Designing a minibinder against MobC

The surface covered by the binder was a long, mostly helical face of MobC, a plasmid mobilization relaxosome protein from Flavobacteriales. It presented a strip of aliphatic and aromatic side chains, bordered by charged and polar ones. The binder was a helical protein of 90 residues. Every structure and binding outcome described here was computed, and none was measured in an assay.

Target sequence: MERNVKESQIVFRIEKDRKQIWKKLCSERKISVTSLIVDSVEKRIFADERRKVLLFIEKQDNVFRKVETNINQLARIVNGQKFITQAQFSVFREQLKVVADLKKEQNEIFKQIYSLIADDR

Starting binder: EKISKEFFEIFEDEAEDLEELYELSKNPKNQDELLKKLEKLLDRFEEELEKLKKTSDGESLFVEIAKNQFKLFIKVVSYFLKILKIQNKK

Here is the predicted structure of the unmutated complex.
């Protein structure tokens, strides 16, 4: 691991009482004021992307549950009759397309998150 | 994160593979190829899930999401394979 870290300085003004509050909180939590600031700013910057990811997870769970139900029902029917009709295979194709579309949506969300990280300096 | 960058490339390859599988499914003549490609895709999903499980940095939100995604895709692809294997038993 490299021990040579390129550091620079950020200087800003805050109320004296606010600075003391931050120092007290950091002391209680055994973290540096720098760490508190960096973590808070980065959490703010990525808050919208985190929300998008969480919304995607919820949507994905719902879609996968429906796909799993449909394909499991189809699998039980096909296993019983030992063949698949064209209509039943059409259901297979429909579910495969839903899964493919969901994967594309996942990739787009992760690309948006990654591009924000890459622009972070 | 470094791990997230690697999975972007994998995710893109997997999305292209799934679209190819959908296009193959339109023609019954492609059923053997469809089966083979689905088996390969399942193997890759399982391998990537195992890599994510071995990552000591599995506490990141991105890694946890990726693990869940691979588990869901593995489950669904397994059902697709089950159906195709019954049909191809002849």
């Amino acid at each position: 691991m490299e021990r040579n870290v390129k550091e620079s300085q950020i200087v800003f003004r805050i109320e004296k009482d606010r600075k003391q509050i931050w120092k007290k909180l950091c002391s209680e939590r055994k973290i540096s004021v720098t760490s508190l600031i960096v973590d808070s700013v980065e959490k703010r910057i990525f808050a919208d992307e985190r929300r998008k990811v969480l919304l995607f997870i919820e949507k994905q769970d719902n879609v996968f549950r429906k796909v799993e139900t449909n394909i499991n029902q189809l699998a039980r029917i096909v296993n019983g009759q030992k063949f698949i009709t064209q209509a039943q295979f059409s259901v297979f194709r429909e579910q495969l397309k839903v899964v493919a579309d969901l994967k594309k949506e996942q990739n787009e969300i992760f690309k948006q998150i990654y591009s924000l990280i890459a622009d972070d300096r | 994160e470094k791990i997230s960058k690697e999975f972007f490339e994998i995710f893109e390859d997997e999305a292209e593979d799934l679209e190819e599988l959908y296009e193959l499914s339109k023609n019954p003549k492609n059923q053997d190829e469809l089966l083979k490609k689905l088996e390969k895709l399942l193997d890759r999903f399982e391998e990537e899930l195992e890599k994510l499980k071995k990552t000591s940095d599995g506490e990141s939100l991105f890694v946890e999401i990726a693990k869940n995604q691979f588990k869901l895709f593995i489950k669904v692809v397994s059902y697709f394979l089950k159906i195709l294997k019954i049909q191809n038993k002849k």

Each design made changes to the best design so far, initially the starting binder. Changed residues always belonged to the binder, and the partners named for them to the target.

1. The first design put valine in place of Ser25, tyrosine in place of Leu34 and glutamate in place of Lys90. Predicted binding was greatly reduced. Ser25 had rested against the target's Phe89 and Arg93, and Leu34 against Phe92. Bulkier groups may have crowded that patch, but no reliable bound arrangement emerged to show it.

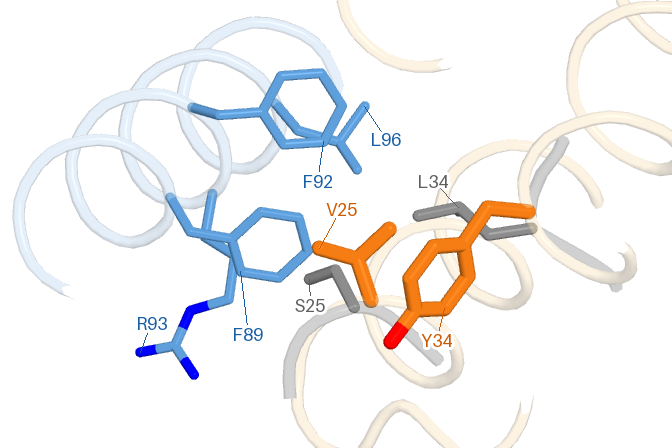
Valine at 25 and tyrosine at 34 near target Phe89, Phe92 and Arg93, with old side chains gray, new ones orange and target residues blue. In every panel, a dashed line is a polar contact in that particular model; the text follows the consensus of the predictions, so the two can differ.

2. With phenylalanine in place of Ser4, methionine in place of Ile65 and isoleucine in place of Phe80, predicted binding fell sharply. Phe4 and Met65 both reached more of the target. However, Phe80 had filled a hydrophobic site among Ile71, Phe92, Gln95, Leu96 and Val99, where isoleucine retained only Leu96. Underfilling that site plausibly outweighed the gains.

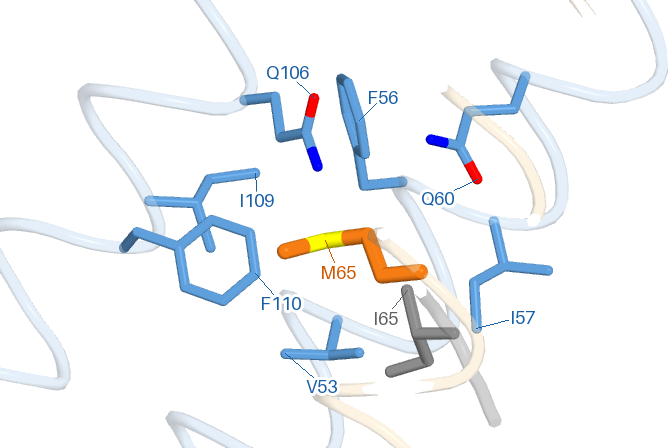
Methionine at 65 among target Val53, Phe56, Ile57, Gln60 and Phe110.

3. Next came leucine in place of Ser4, tryptophan in place of Ala15 and leucine in place of Val76. This design was predicted to bind far more weakly. Leu76 added Val99 to its partners, and Trp15 lay against Lys103 and Lys104. The binder's Glu19 lost its salt bridge to Lys104, perhaps disturbed by the large ring a helical turn away.

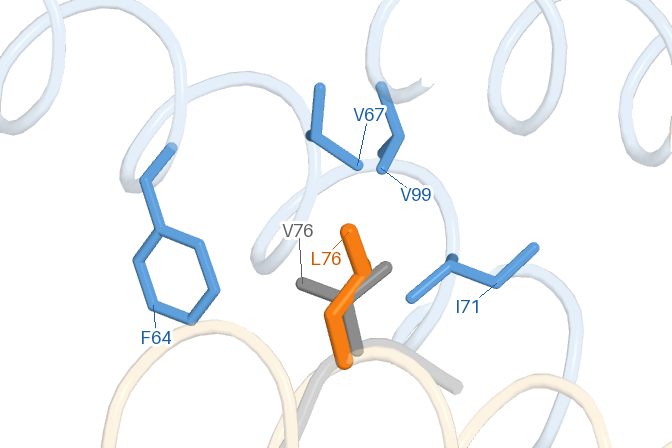
Leucine at 76 beside target Phe64, Val67 and Val99.

4. Isoleucine in place of Leu21, threonine in place of Ser25 and arginine in place of Ile83 greatly reduced predicted binding. The complex could not be modelled with confidence. Ile83 had nestled among the target's Ile71, Leu74, Ala75 and Phe92, probably a poor home for a charge, and position 25 had again received a branched side chain.

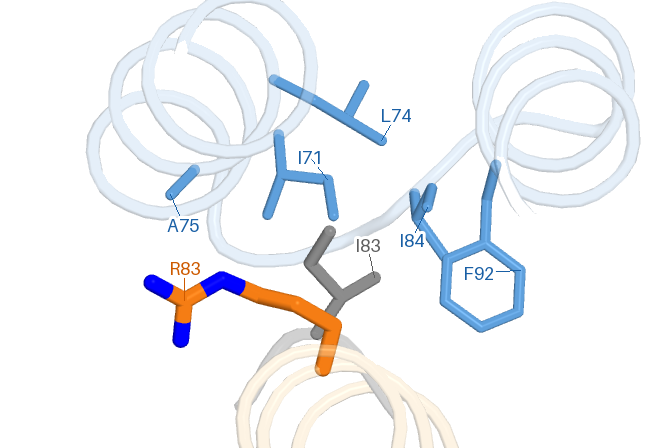
Arginine at 83 with target Ile71, Leu74, Ala75 and Phe92.

5. This design carried valine in place of Ile65 and tryptophan in place of both Phe73 and Leu84. The reduction in predicted binding was large. Val65 lost Ile57, while Trp73 kept the phenylalanine's partners and Trp84 added Phe89. The larger rings may have fitted poorly, although the contacts did not explain so large a drop.

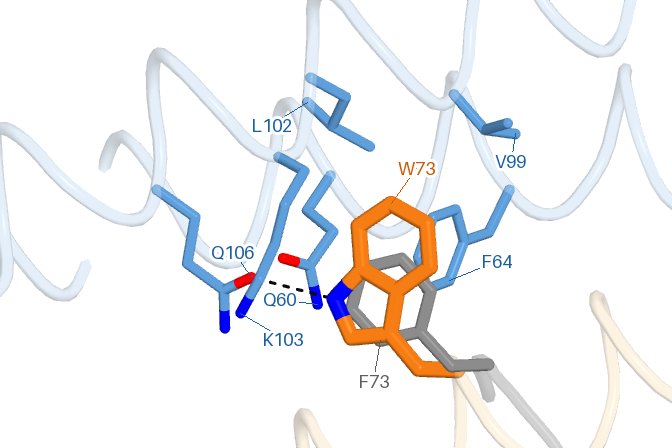
Tryptophan at 73 beside target Phe64, Val99 and Lys103.

6. Isoleucine in place of Leu18, leucine in place of Phe73 and arginine in place of Lys90 reduced predicted binding. Leu18 and Phe73, from different binder helices, had converged on the target's Val99 and Lys103. Ile18 kept only Ala100, and Leu73 merely grazed Val99. A new hydrogen bond from Arg90 to the Lys82 backbone apparently could not compensate.

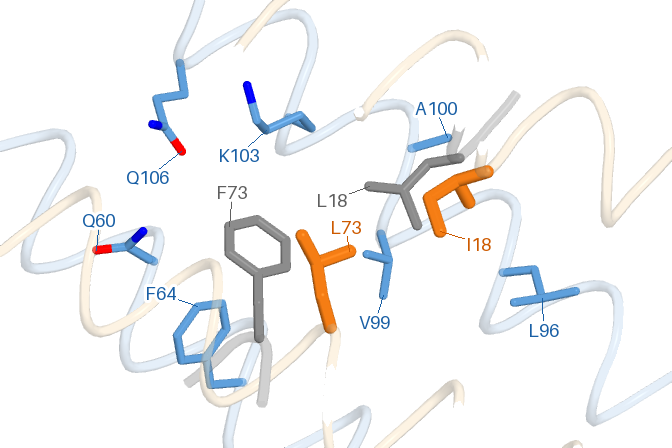
Isoleucine at 18 and leucine at 73 near target Phe64, Val99, Ala100 and Lys103.

7. With phenylalanine in place of Leu61, arginine in place of Lys75 and leucine in place of Ile86, predicted binding improved. Leu61 had only brushed Arg50, whereas the ring spread over Arg50, Val53 and Leu54, probably burying more nonpolar surface. Arg75 preserved the salt bridge to Glu68, and Leu86 exchanged Val78 and Lys82 for Ala75 while keeping Asn79. All three changes were carried forward in the new best design so far.

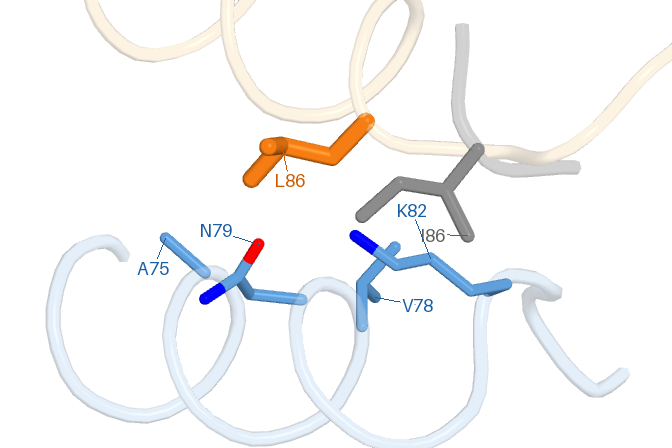
Leucine at 86 near target Ala75, Val78, Asn79 and Lys82.

8. Aspartate in place of Glu14, alanine in place of Leu72 and tyrosine in place of Phe80 left predicted binding much reduced. The shorter Asp14 lost the salt bridge to Lys103, and Ala72 lost Gln60. Tyr80 hydrogen-bonded to the backbone of Gln95 and Leu96 but gave up Val99, so its hydroxyl may have disturbed a snug hydrophobic fit.

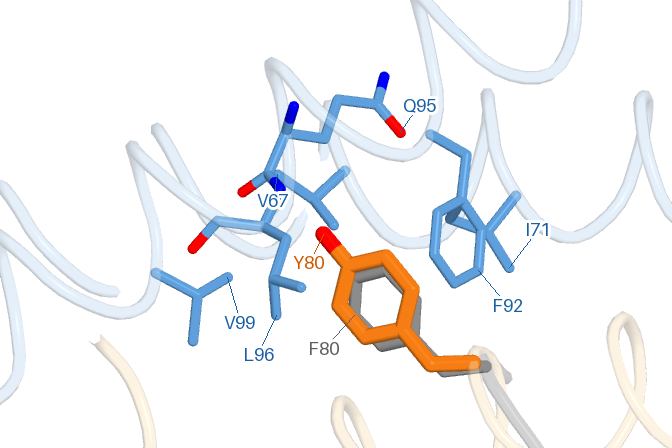
Tyrosine at 80 among target Ile71, Phe92, Gln95, Leu96 and Val99.

9. Then came asparagine in place of Ser4, methionine in place of Lys26 and leucine in place of Phe62. Predicted binding was reduced. Positions 4 and 26 remained peripheral. Phe62 had spanned the target's Phe46, Glu49, Val53, Ile113 and Ile117, while leucine held only Ile113, making lost reach the likeliest cause.

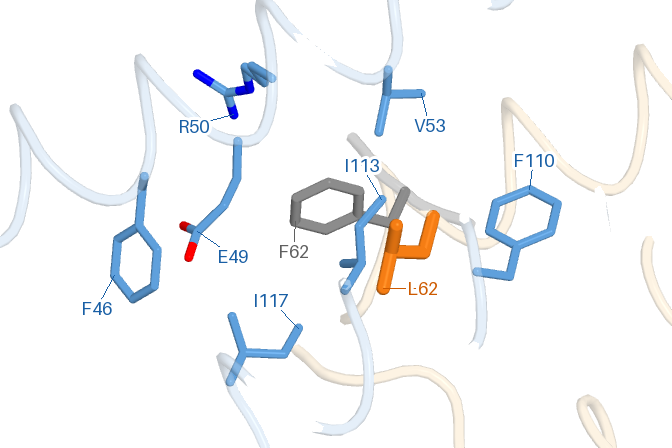
Leucine at 62 near target Phe46, Val53, Ile113 and Ile117.

10. Leucine in place of Phe62 returned, with arginine in place of both Lys5 and Leu84, and predicted binding dropped steeply. Leu62 met only Phe110 and Ile113. Arg5 largely withdrew from Tyr114, and Arg84 found no lasting partner where leucine had covered Phe92. Packing thus thinned at both ends of the interface.

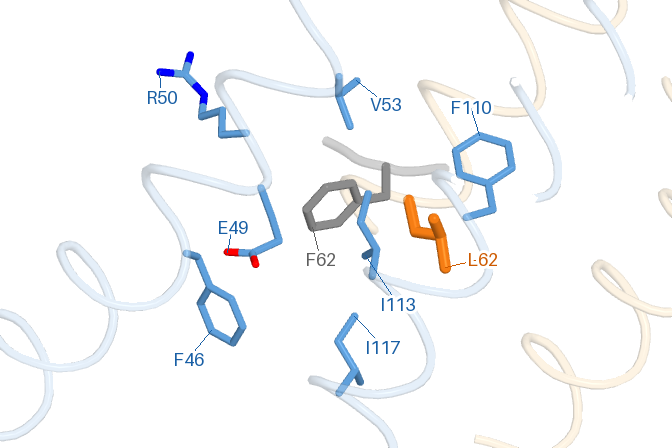
Leucine at 62 beside target Phe110 and Ile113.

11. Isoleucine in place of both Pro28 and Leu72, with lysine in place of Tyr79, improved predicted binding. Proline had hardly reached Phe89, but Ile28 settled against it and Gln86. Ile72 kept Phe64. Lys79 surrendered the tyrosine's contact with Ile71, yet formed a salt bridge to Glu68 and a hydrogen bond to Asn72, chemistry that seemed suited to this polar edge. This became the best design so far, with all three changes kept.

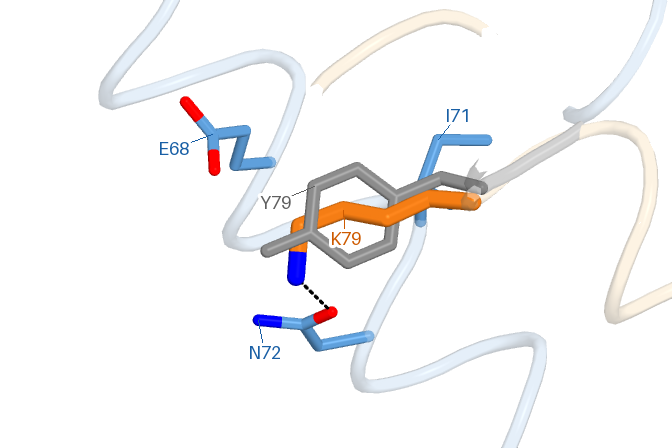
Lysine at 79 with target Glu68, Ile71 and Asn72.

12. Glutamine in place of Leu21, phenylalanine in place of Tyr22 and tryptophan in place of Ile72 brought a large reduction in predicted binding. Tyr22 had lain along the target's Arg93 and Lys97, and Ile72 against Phe64. Tryptophan may have been too bulky, or glutamine too polar near Leu96, but without a dependable model of the complex the cause stayed open.

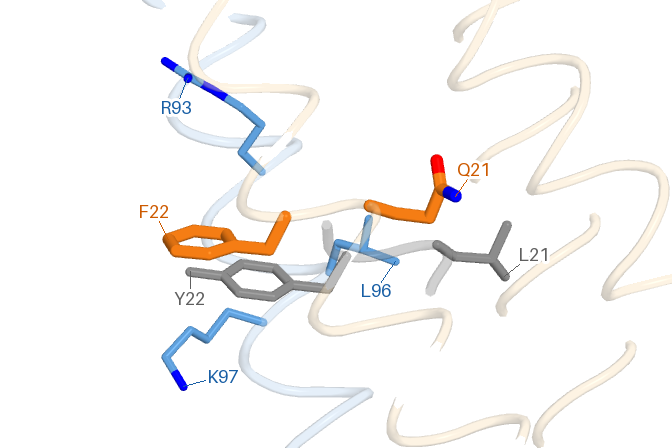
Phenylalanine at 22 and glutamine at 21 near target Arg93, Leu96 and Lys97.

13. With glutamate in place of Lys5, phenylalanine in place of Gln31 and leucine in place of Phe61, predicted binding declined. Glu5 let go of Tyr114, and Phe31 of Phe89. The restored Leu61 again only skimmed Arg50, which supported a role for the ring without isolating it.

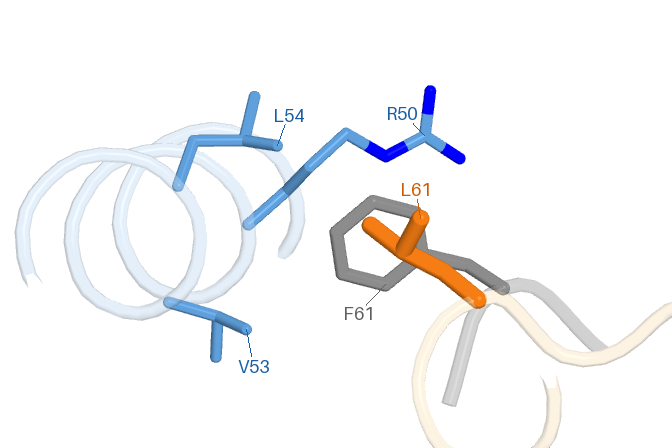
Leucine at 61 near target Arg50, Val53 and Leu54.

14. Glutamate in place of Leu34, methionine in place of Phe61 and aspartate in place of Asn88 reduced predicted binding severely. The binder shifted on the target, and Met61 retained only Leu54. Glu34 left Phe89 and Phe92, whose aromatic faces probably offered little to a carboxylate. Asp88 lost the backbone hydrogen bond with Lys82.

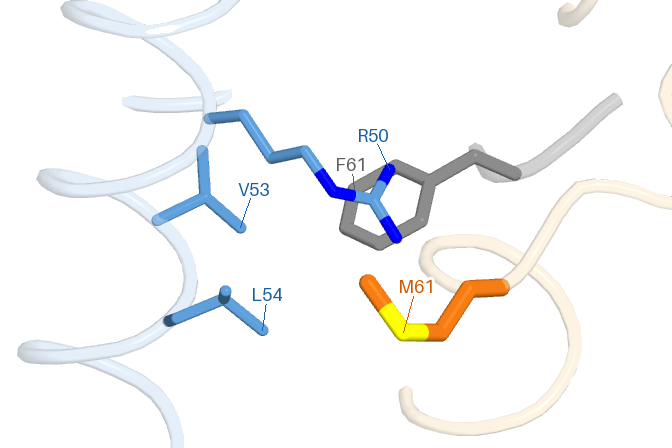
Methionine at 61 near target Arg50, Val53 and Leu54.

15. Another design had lysine in place of Leu34, tyrosine in place of Gln87 and aspartate in place of Asn88. Its predicted binding was reduced. Lys34 kept Phe89 but lost Phe92, and Tyr87 gained Val78 but lost the hydrogen bond to the Ile84 backbone. Asp88 held the backbone bond with Lys82 this time, so aspartate did not necessarily break it.

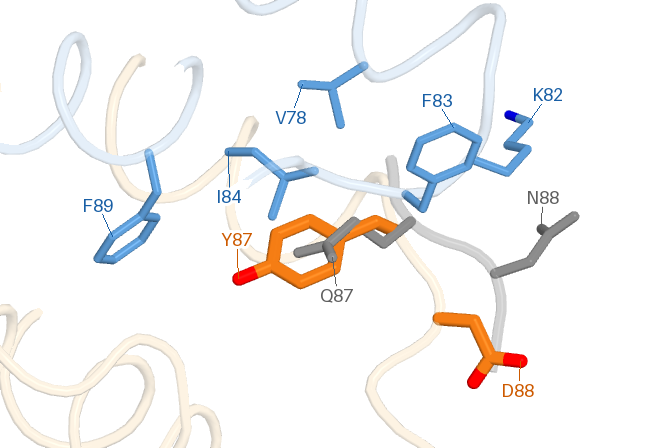
Tyrosine at 87 and aspartate at 88 beside target Val78, Lys82, Phe83 and Ile84.

16. Glutamine in place of Glu12, leucine in place of Tyr22 and valine in place of Ile65 left predicted binding essentially unchanged. Position 12 stayed marginal, and Leu22 kept Lys97 while reaching Leu96 and Ala100. Val65 retained Val53, Ile57 and Phe110, suggesting that the tryptophans had been the greater problem in design 5. These changes were not kept.

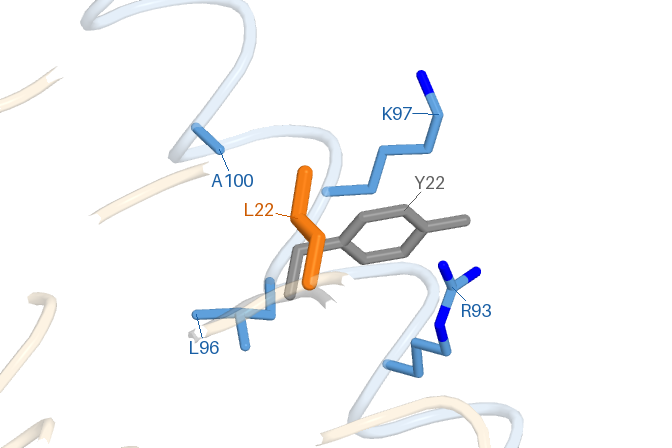
Leucine at 22 among target Arg93, Leu96, Lys97 and Ala100.

17. With glutamine in place of Glu12, alanine in place of Ser25 and isoleucine in place of Leu34, predicted binding stayed about the same. Gln12 remained peripheral. Ala25 preserved the serine's contacts with Phe89 and Arg93, so small size seemed to matter more than the hydroxyl. Ile34 touched Phe89 and Phe92 more lightly, at no evident cost. The changes were not adopted.

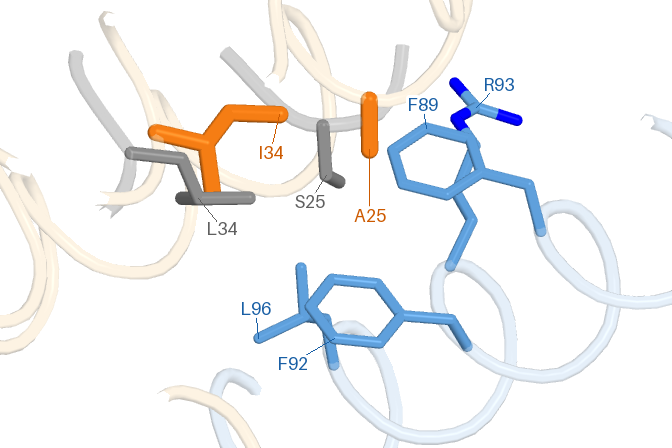
Alanine at 25 and isoleucine at 34 near target Phe89, Phe92 and Arg93.

The overall best was design 11, predicted to bind far better than the start, with a confidently modelled interface. It carried Ile28, Phe61, Ile72, Arg75, Lys79 and Leu86.

Final binder: EKISKEFFEIFEDEAEDLEELYELSKNIKNQDELLKKLEKLLDRFEEELEKLKKTSDGESFFVEIAKNQFKIFIRVVSKFLKILKLQNKK

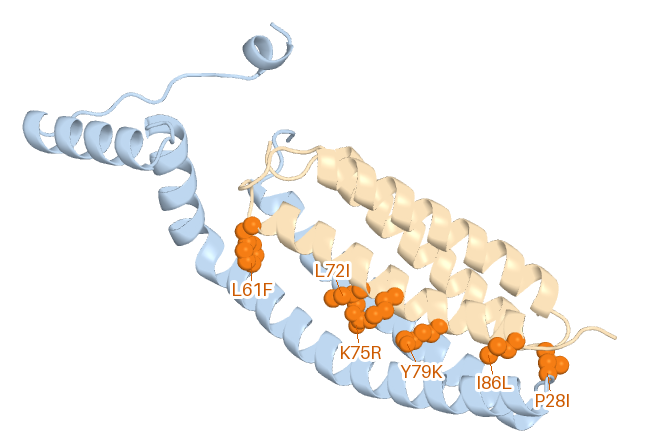
The whole final complex, with the target pale blue, the binder pale orange and side chains differing from the start as orange spheres.

Because changes came in groups, each preference remained an inference. The predictions favored a hydrophobic spine on the binder's third helix: phenylalanines at 61 and 62 over the target's Val53, Leu54, Ile113 and Ile117, Phe73 against Phe64 and Val99, and Phe80 and Ile83 around Ile71 and Phe92. They also favored Leu18 against Val99, a small residue at 25, and aliphatic side chains at 28, 34 and 84 over Phe89 and Phe92.

At the edges, the predictions favored complementary charges, with binder Arg75 and Lys79 facing Glu68, and Glu14 and Glu19 facing Lys103 and Lys104. Binder positions 12, 22 and 65 tolerated some variation. They disfavored replacing the spine's phenylalanines, branching at 25, charges at 34, 83 or 84, and tryptophans added to the interface.